# Designing a minibinder for a Streptomyces PH domain-containing protein

Our target is a PH domain-containing protein from Streptomyces.

Target sequence: MTSDTPPDPQDETFRTWLRTLSEELDTDPESASASQDALAFLWSAFVDNGAMPPSYFVPLLSAHRQAHAQQAVTAMLKEVHAETGWRPDVPVRHSPPSEREPEGKVHIGPEPVQGINPADIHTEAAEGLQCLLADRDRLIWPLCPDHHVGLHATRTASGAVWTCPAGDHTVRSIISNRGRE

Starting binder sequence: MRLRIRLRRVRRRRRRYYYYYYDEKGELFLIVIEERGNILEIRVYKIEGNRIVEEYEFYVYLR

Predicted complex (target, then binder):
């Protein structure tokens, strides 16, 4: 258990800390804290570590992004294998913070992972995986079963989903809760 | 059915656009347009099923 204390989004020290992070990082944790899942991560980091400097927070953010990106990639690769018979390698890449990238870098193929909310991370991971499969492997996945065009990774209020651009409809979740369990 | 699909994916640091197009014969193409510095890269993929079977690449220099 990373935190015993329920989130208090109005805690003054917590809000000041988020503002400090947002002023120094490319990502805006203060704005992201409006999302319940992002708030849970940020609050847990705060309770465990206090109002830590941005340099101490960045490794936690990087690990969070890597874990959620890997979760999505693992789930999607099972579906790729089931639907196509292929087992491509899709690595989640990362590098440490630098002057040009103070949050470090997490990416899949050409696409960066910059979300804090897990659903945003899942959406970004899906985009990266899809682009990498097309560019490297000449594979269009996933396809709309009705229209046979590539789907779009889309962030909705209910989570990360695949949408069909031809019919403007949601086809399925990027991470299925039933399939994950 | 003749289906014309326009896809746009815009990010703050780079722009990439995707456009699906069925030609008069019903063959499916995916057009990917990406700005890379002073170059606009255009890729045209011919798609059969779930495979890219032909690829064409063009560059336009921006000023």
């Amino acid at each position: 258990m990373t935190s015993d204390t329920p989130p208090d989004p109005q805690d003054e020290t917590f809000r000041t800390w988020l503002r400090t992070l947002s002023e120094e990082l490319d990502t805006d944790p203060e704005s992201a804290s409006a999302s319940q899942d992002a708030l849970a991560f940020l609050w847990s980091a705060f309770v465990d570590n206090g109002a830590m400097p941005p340099s101490y927070f960045v490794p936690l953010l990087s690990a969070h992004r890597q874990a959620h990106a890997q979760q999505a990639v693992t789930a999607m690769l099972k579906e790729v294998h089931a639907e196509t018979g292929w087992r491509p390698d899709v690595p989640v890449r990362h590098s440490p913070p630098s002057e040009r990238e103070p949050e470090g870098k997490v990416h899949i193929g050409p696409e960066p992972v910059q979300g804090i909310n897990p659903a945003d991370i899942h959406t970004e991971a899906a985009e990266g995986l899809q682009c990498l499969l097309a560019d490297r492997d000449r594979l269009i996945w996933p396809l709309c079963p009705d229209h046979h065009v590539g789907l779009h990774a889309t962030r909705t209020a209910s989570g990360a989903v695949w949408t069909c651009p031809a019919g403007d409809h949601t086809v399925r979740s990027i991470i299925s809760n039933r399939g994950r369990e | 059915m003749r289906l014309r699909i326009r896809l746009r994916r815009v990010r703050r640091r780079r722009r990439r656009y995707y456009y699906y197009y069925y030609d008069e014969k019903g063959e499916l193409f995916l057009i990917v347009i990406e700005e890379r510095g002073n170059i606009l890269e255009i890729r045209v993929y011919k798609i059969e099923g779930n495979r890219i079977v032909e690829e064409y690449e063009f560059y336009v220099y921006l000023r």

Every structure and binding outcome we discuss is a computer prediction, and none is a measurement.

## Trial 1

We begin with R9A/R16M in the binder, a pair predicted to be tolerated, with little change either way. Loop position 9 has no steady contact before or after. On strand 2, methionine gives up the salt bridge from R16 to the target's E111, and the binder shifts. That bridge seems dispensable at this stage. We keep the starting design as our parent sequence, the best design so far.

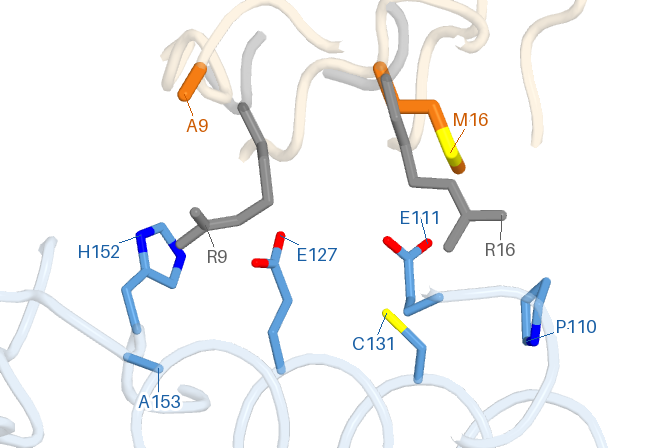
R9A/R16M near the target's E111, E127, C131 and H152, with old side chains in gray, new ones in orange and target residues in blue. Dashes in these pictures mark polar contacts in a single prediction; the description keeps to bonds found in a majority of the models.

## Trial 2

Next is Y22K, which is predicted to leave binding much as it was. This strand 2 tyrosine only grazes the target's H147 and V149, and lysine finds no lasting partner. There is probably little to lose here, and the parent sequence stays.

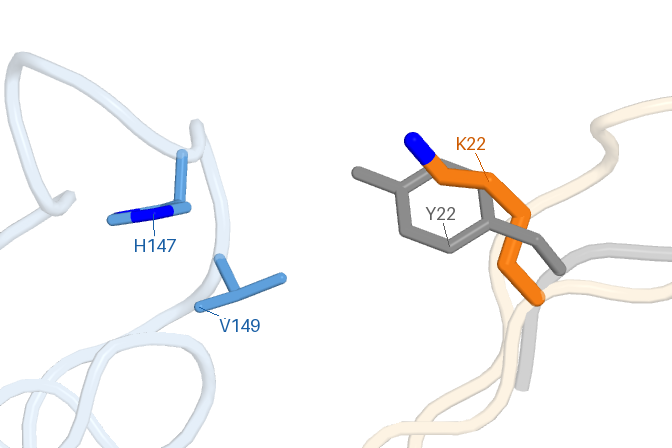
Y22K beside the target's H147 and V149.

## Trial 3

With E55A, the design is expected to be a stronger binder. Notice that this removes a salt bridge: E55, on strand 5, pairs with the target's R138, which alanine merely brushes. The contacts don't explain the gain, though a charge pair can cost more in lost hydration than it repays. We carry A55 forward.

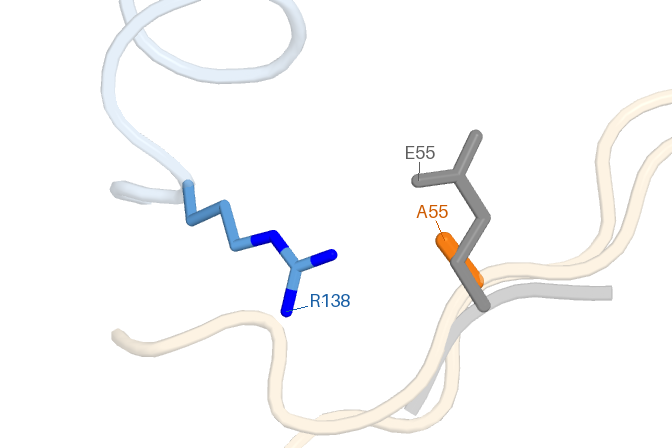
E55A beside the target's R138.

## Trial 4

Now take R8F/R11H/R13F/R43K, a combination predicted to be highly advantageous. On strand 1, H11 rests against the target's H152, where arginine only skimmed Q114. F13 lies against the target's E111, E124 and E127, where arginine had no steady contact. In the loop, F8 loses a faint touch on the target's S22 and E23, while K43 on strand 4 preserves the salt bridge to its D135.

The binder also repositions. Its R14 gains a salt bridge to the target's E111 and a hydrogen bond to the backbone of P112, while its Y20 stops packing against G150. The new rings may seat this region better, but we cannot credit any single substitution. All four enter the parent sequence.

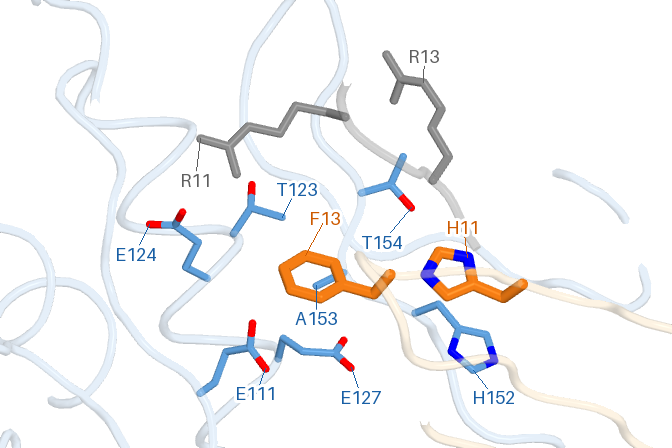
R11H and R13F near the target's E111, E124, E127 and H152, with the old binder laid onto the new pose.

## Trial 5

R16A/I52Q is expected to give a much weaker binder. By now R16 bridges to the target's E111 and E127 and leans on C131, and alanine loses all of that. On strand 5, Q52 keeps the isoleucine's contacts with the target's R138 and I140, but trades packing on A134 for a hydrogen bond to its backbone.

The binder moves, and despite new contacts elsewhere, H11 and F13 lose packing. R16 may matter more than it did in trial 1, or position 52 may need a nonpolar side chain. We keep neither change.

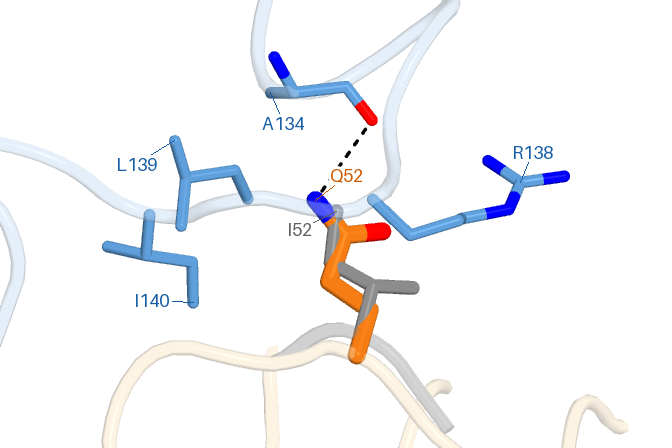
I52Q among the target's A134, R138, L139 and I140.

## Trial 6

The substitution R15N is predicted to be neutral. Neither side chain at this loop position holds on to the target, which plausibly explains the indifference. The parent sequence is unchanged.

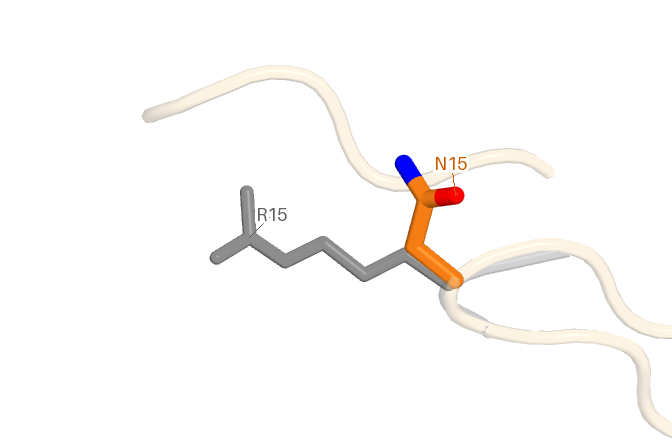
R15N, with no target residue close enough to be drawn.

## Trial 7

What about R14K? It is predicted to be severely damaging. From its loop, R14 forms salt bridges with the target's E111 and E124, and hydrogen bonds with Q114 and the backbone of P112. Lysine retains only the E111 bridge, and the binder's Y20 also lets go of the target's H152.

So charge alone appears insufficient. Arginine's broad guanidinium group can donate hydrogen bonds in several directions at once, a reach that lysine's compact amino group probably cannot match. We keep R14.

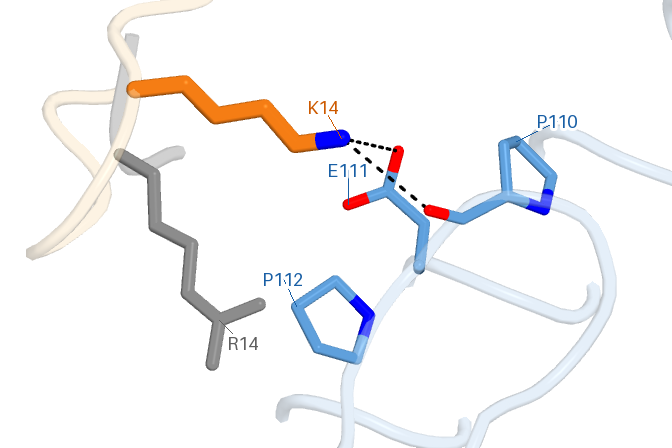
R14K near the target's P110, E111 and P112, with the old binder laid onto the new pose.

## Trial 8

I47Y is expected to make a far weaker binder. Isoleucine on strand 4 sits against the target's I140, a simple hydrophobic pairing. With tyrosine, the binder cannot be placed reliably, so we have no new contacts to read. Perhaps the larger ring and its hydroxyl do not fit. I47 stays.

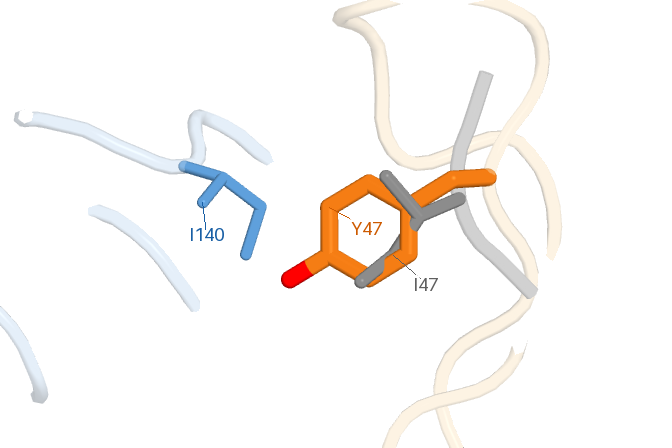
I47Y beside the target's I140, with the variant laid onto the earlier design's pose.

## Trial 9

For Y22V/N50V, the prediction is heavy damage to binding, and no dependable bound structure emerges. In the parent sequence, Y22 is peripheral, whereas loop residue N50 nestles against the target's L139 and L143 and makes a backbone hydrogen bond with I140. Asparagine can adopt turn geometries that valine disfavors. That, together with trial 2, casts suspicion on N50V without isolating it. We discard both.

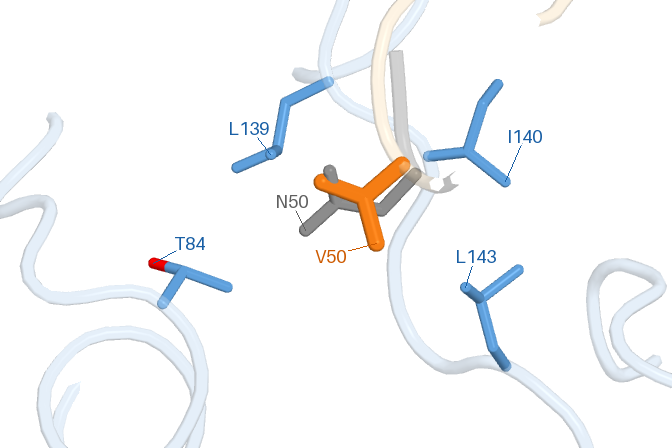
N50V near the target's T84, L139, I140 and L143.

## Trial 10

Here we have H11Y/Y45R/N50H/A55E, expected to be a much weaker binder. Y11 leaves the target's H152 and scarcely reaches E127. On strand 4, R45 turns a light touch on the target's D135 into a salt bridge, and E55 restores the bridge to R138. H50 keeps the backbone bond to the target's I140 and the packing on L143, but exchanges L139 for T84.

The binder shifts, and both F13 and R14 lose packing on the target's E111. The added bridges seem not to compensate, although we cannot apportion blame. The parent sequence stands.

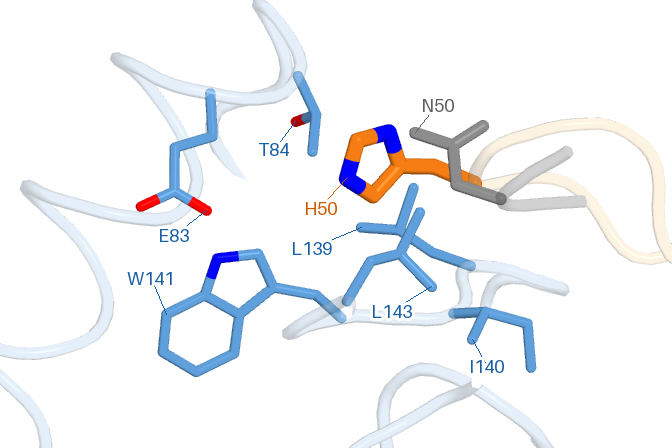
N50H near the target's T84, L139, I140 and L143.

## Trial 11

The pair N50D/R51W is predicted to be very damaging. D50 holds the backbone bond to the target's I140 and still meets L143, but loses L139. On strand 5, W51 settles against the target's R138 and L139, which arginine hardly reached. A negative charge beside leucines may be costly, or the bulky tryptophan may be at fault. Neither is kept.

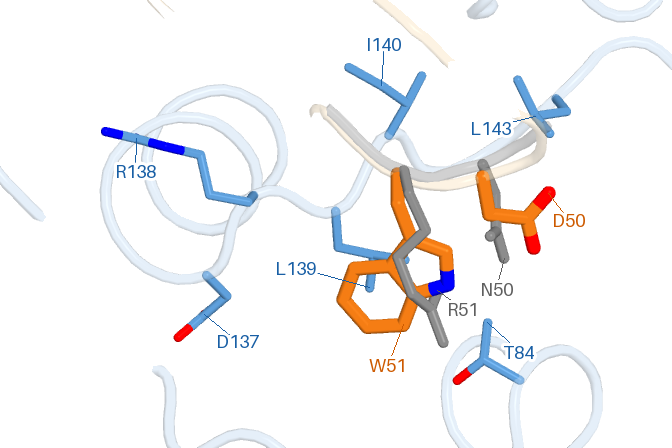
N50D/R51W near the target's R138, L139, I140 and L143.

## Trial 12

H11Y/F13R/Y20W/A55E yields what is expected to be a far weaker binder. Y11 and R13 make no steady contacts, so the strand 1 packing on the target's H152 and glutamates disappears. On strand 2, Y20 touches the target's V149, G150, H152 and P165, whereas W20 lies against I140, V149 and G150. E55 pairs with the target's R138 again.

The binder's R14 and R16 also lose part of their hold. With two earlier gains wholly or partly undone, we learn little about tryptophan itself. We keep the parent sequence.

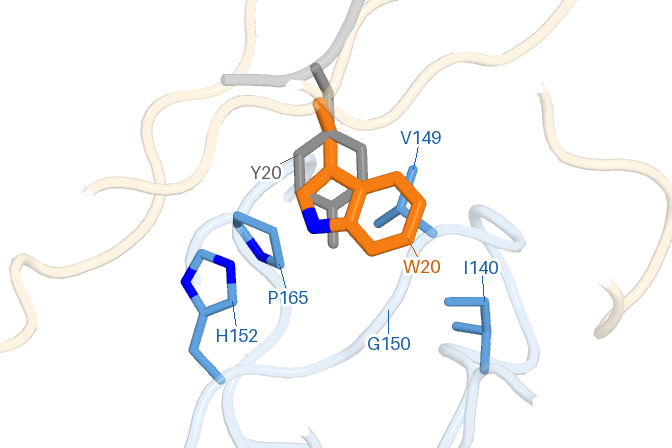
Y20W among the target's I140, V149, G150, H152 and P165.

## Trial 13

R15N/Y20W is predicted to be advantageous. N15 remains out of contact. W20 gives up tyrosine's hydrogen bond to the target's G150 backbone, but covers V149, G150, H152 and P165 and keeps a hydrogen bond to H152. The binder's R9 also gains a backbone bond with the target's P165 and a salt bridge with D168.

Since R15N alone was neutral, tryptophan is the likely cause. Its broader ring may fill this patch better, provided the surroundings differ from those in trial 12. Both substitutions go forward.

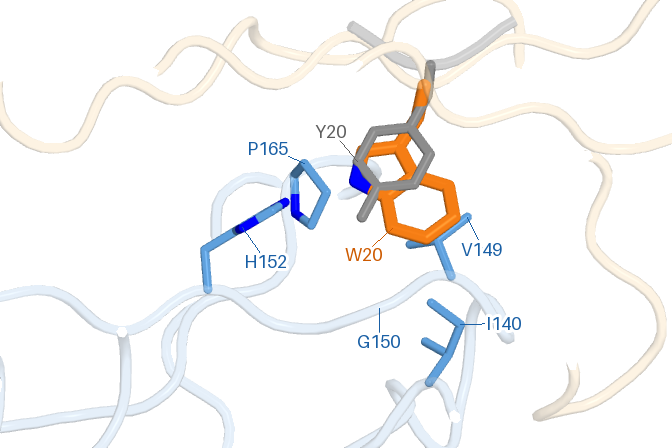
Y20W with the target's V149, G150, H152 and P165 and nearby I140.

## Trial 14

Turning to R9P, we find it is predicted to be tolerated, with no real gain. Proline has neither a backbone NH nor a charge. It forfeits the hydrogen bond to the target's P165 and the bridge to D168, and only just touches P165. Those contacts therefore seem to contribute little. The parent sequence retains R9.

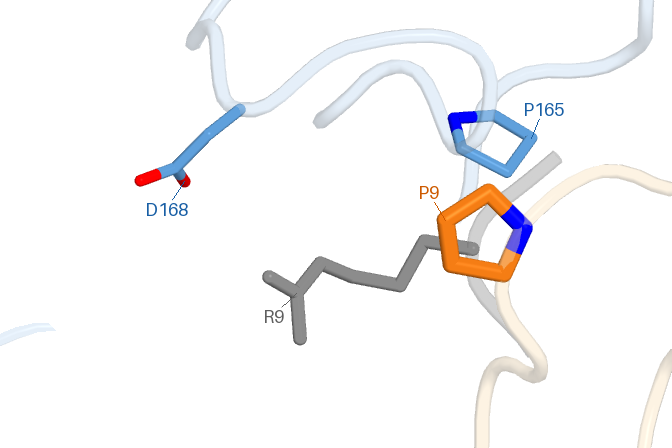
R9P beside the target's P165 and D168.

## Trial 15

On its own, Y45R is expected to produce a much weaker binder. Tyrosine's hydrogen bond to the target's D135 becomes a salt bridge, and the binder slides. Its R16 now also pairs with D135, and its W20 reaches the target's I140. Meanwhile, F8 loses the target's V149 and A166, and R9 loses its backbone bond to P165. With K43 already serving D135, more positive charge may pull the binder out of place. Y45 stays.

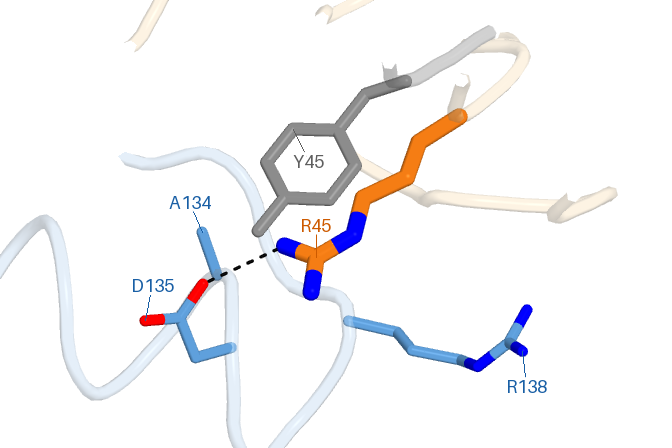
Y45R near the target's A134, D135 and R138.

## Trial 16

Y19I is predicted to make no appreciable difference. Neither residue engages the target, probably because side chains alternate along a strand and this one faces away from its neighbor W20. W20 picks up the target's I140, to no evident benefit, so we leave the parent sequence alone.

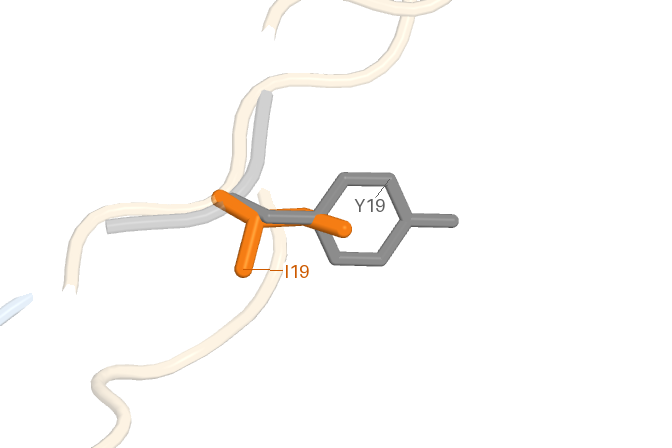
Y19I, with no target residue near enough to be shown.

## What this target wants from a binder

The best design comes from trial 13 and carries R8F/R11H/R13F/R15N/Y20W/R43K/E55A. It is expected to be a much stronger binder than the starting design, and its interface is modelled with confidence.

Final binder sequence: MRLRIRLFRVHRFRNRYYYWYYDEKGELFLIVIEERGNILEIKVYKIEGNRIVEAYEFYVYLR

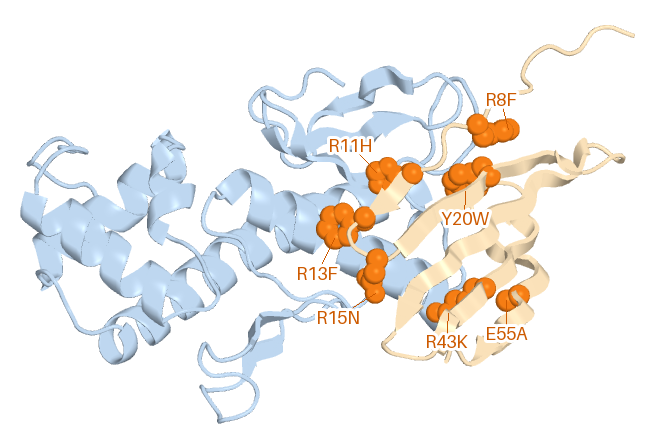
The whole final complex, with the target in pale blue, the binder in pale orange and side chains that differ from the start as orange spheres.

At the target's acidic patch of E111, E124 and E127, the predictions favor arginine at binder position 14, where lysine falls well short. R16 and F13 support it, though neither was tested alone. Around the target's V149, H152 and P165, they favor rings: tryptophan at binder position 20 and, less certainly, histidine at 11.

At the target's I140, the predictions favor isoleucine over tyrosine at binder position 47. The binder's N50 and I52 add backbone hydrogen bonds and packing along the target's R138 to I140, and seem worth keeping, although they were only changed alongside other residues. The target's D135 is well served by the binder's K43 and Y45. Binder positions 9, 15, 19 and 22 appear more forgiving.

Finally, the predictions argue against arginine at binder position 45 and glutamate at 55. Each makes a salt bridge, yet each is expected to give a weaker binder, so judge a new contact by what happens to the whole interface.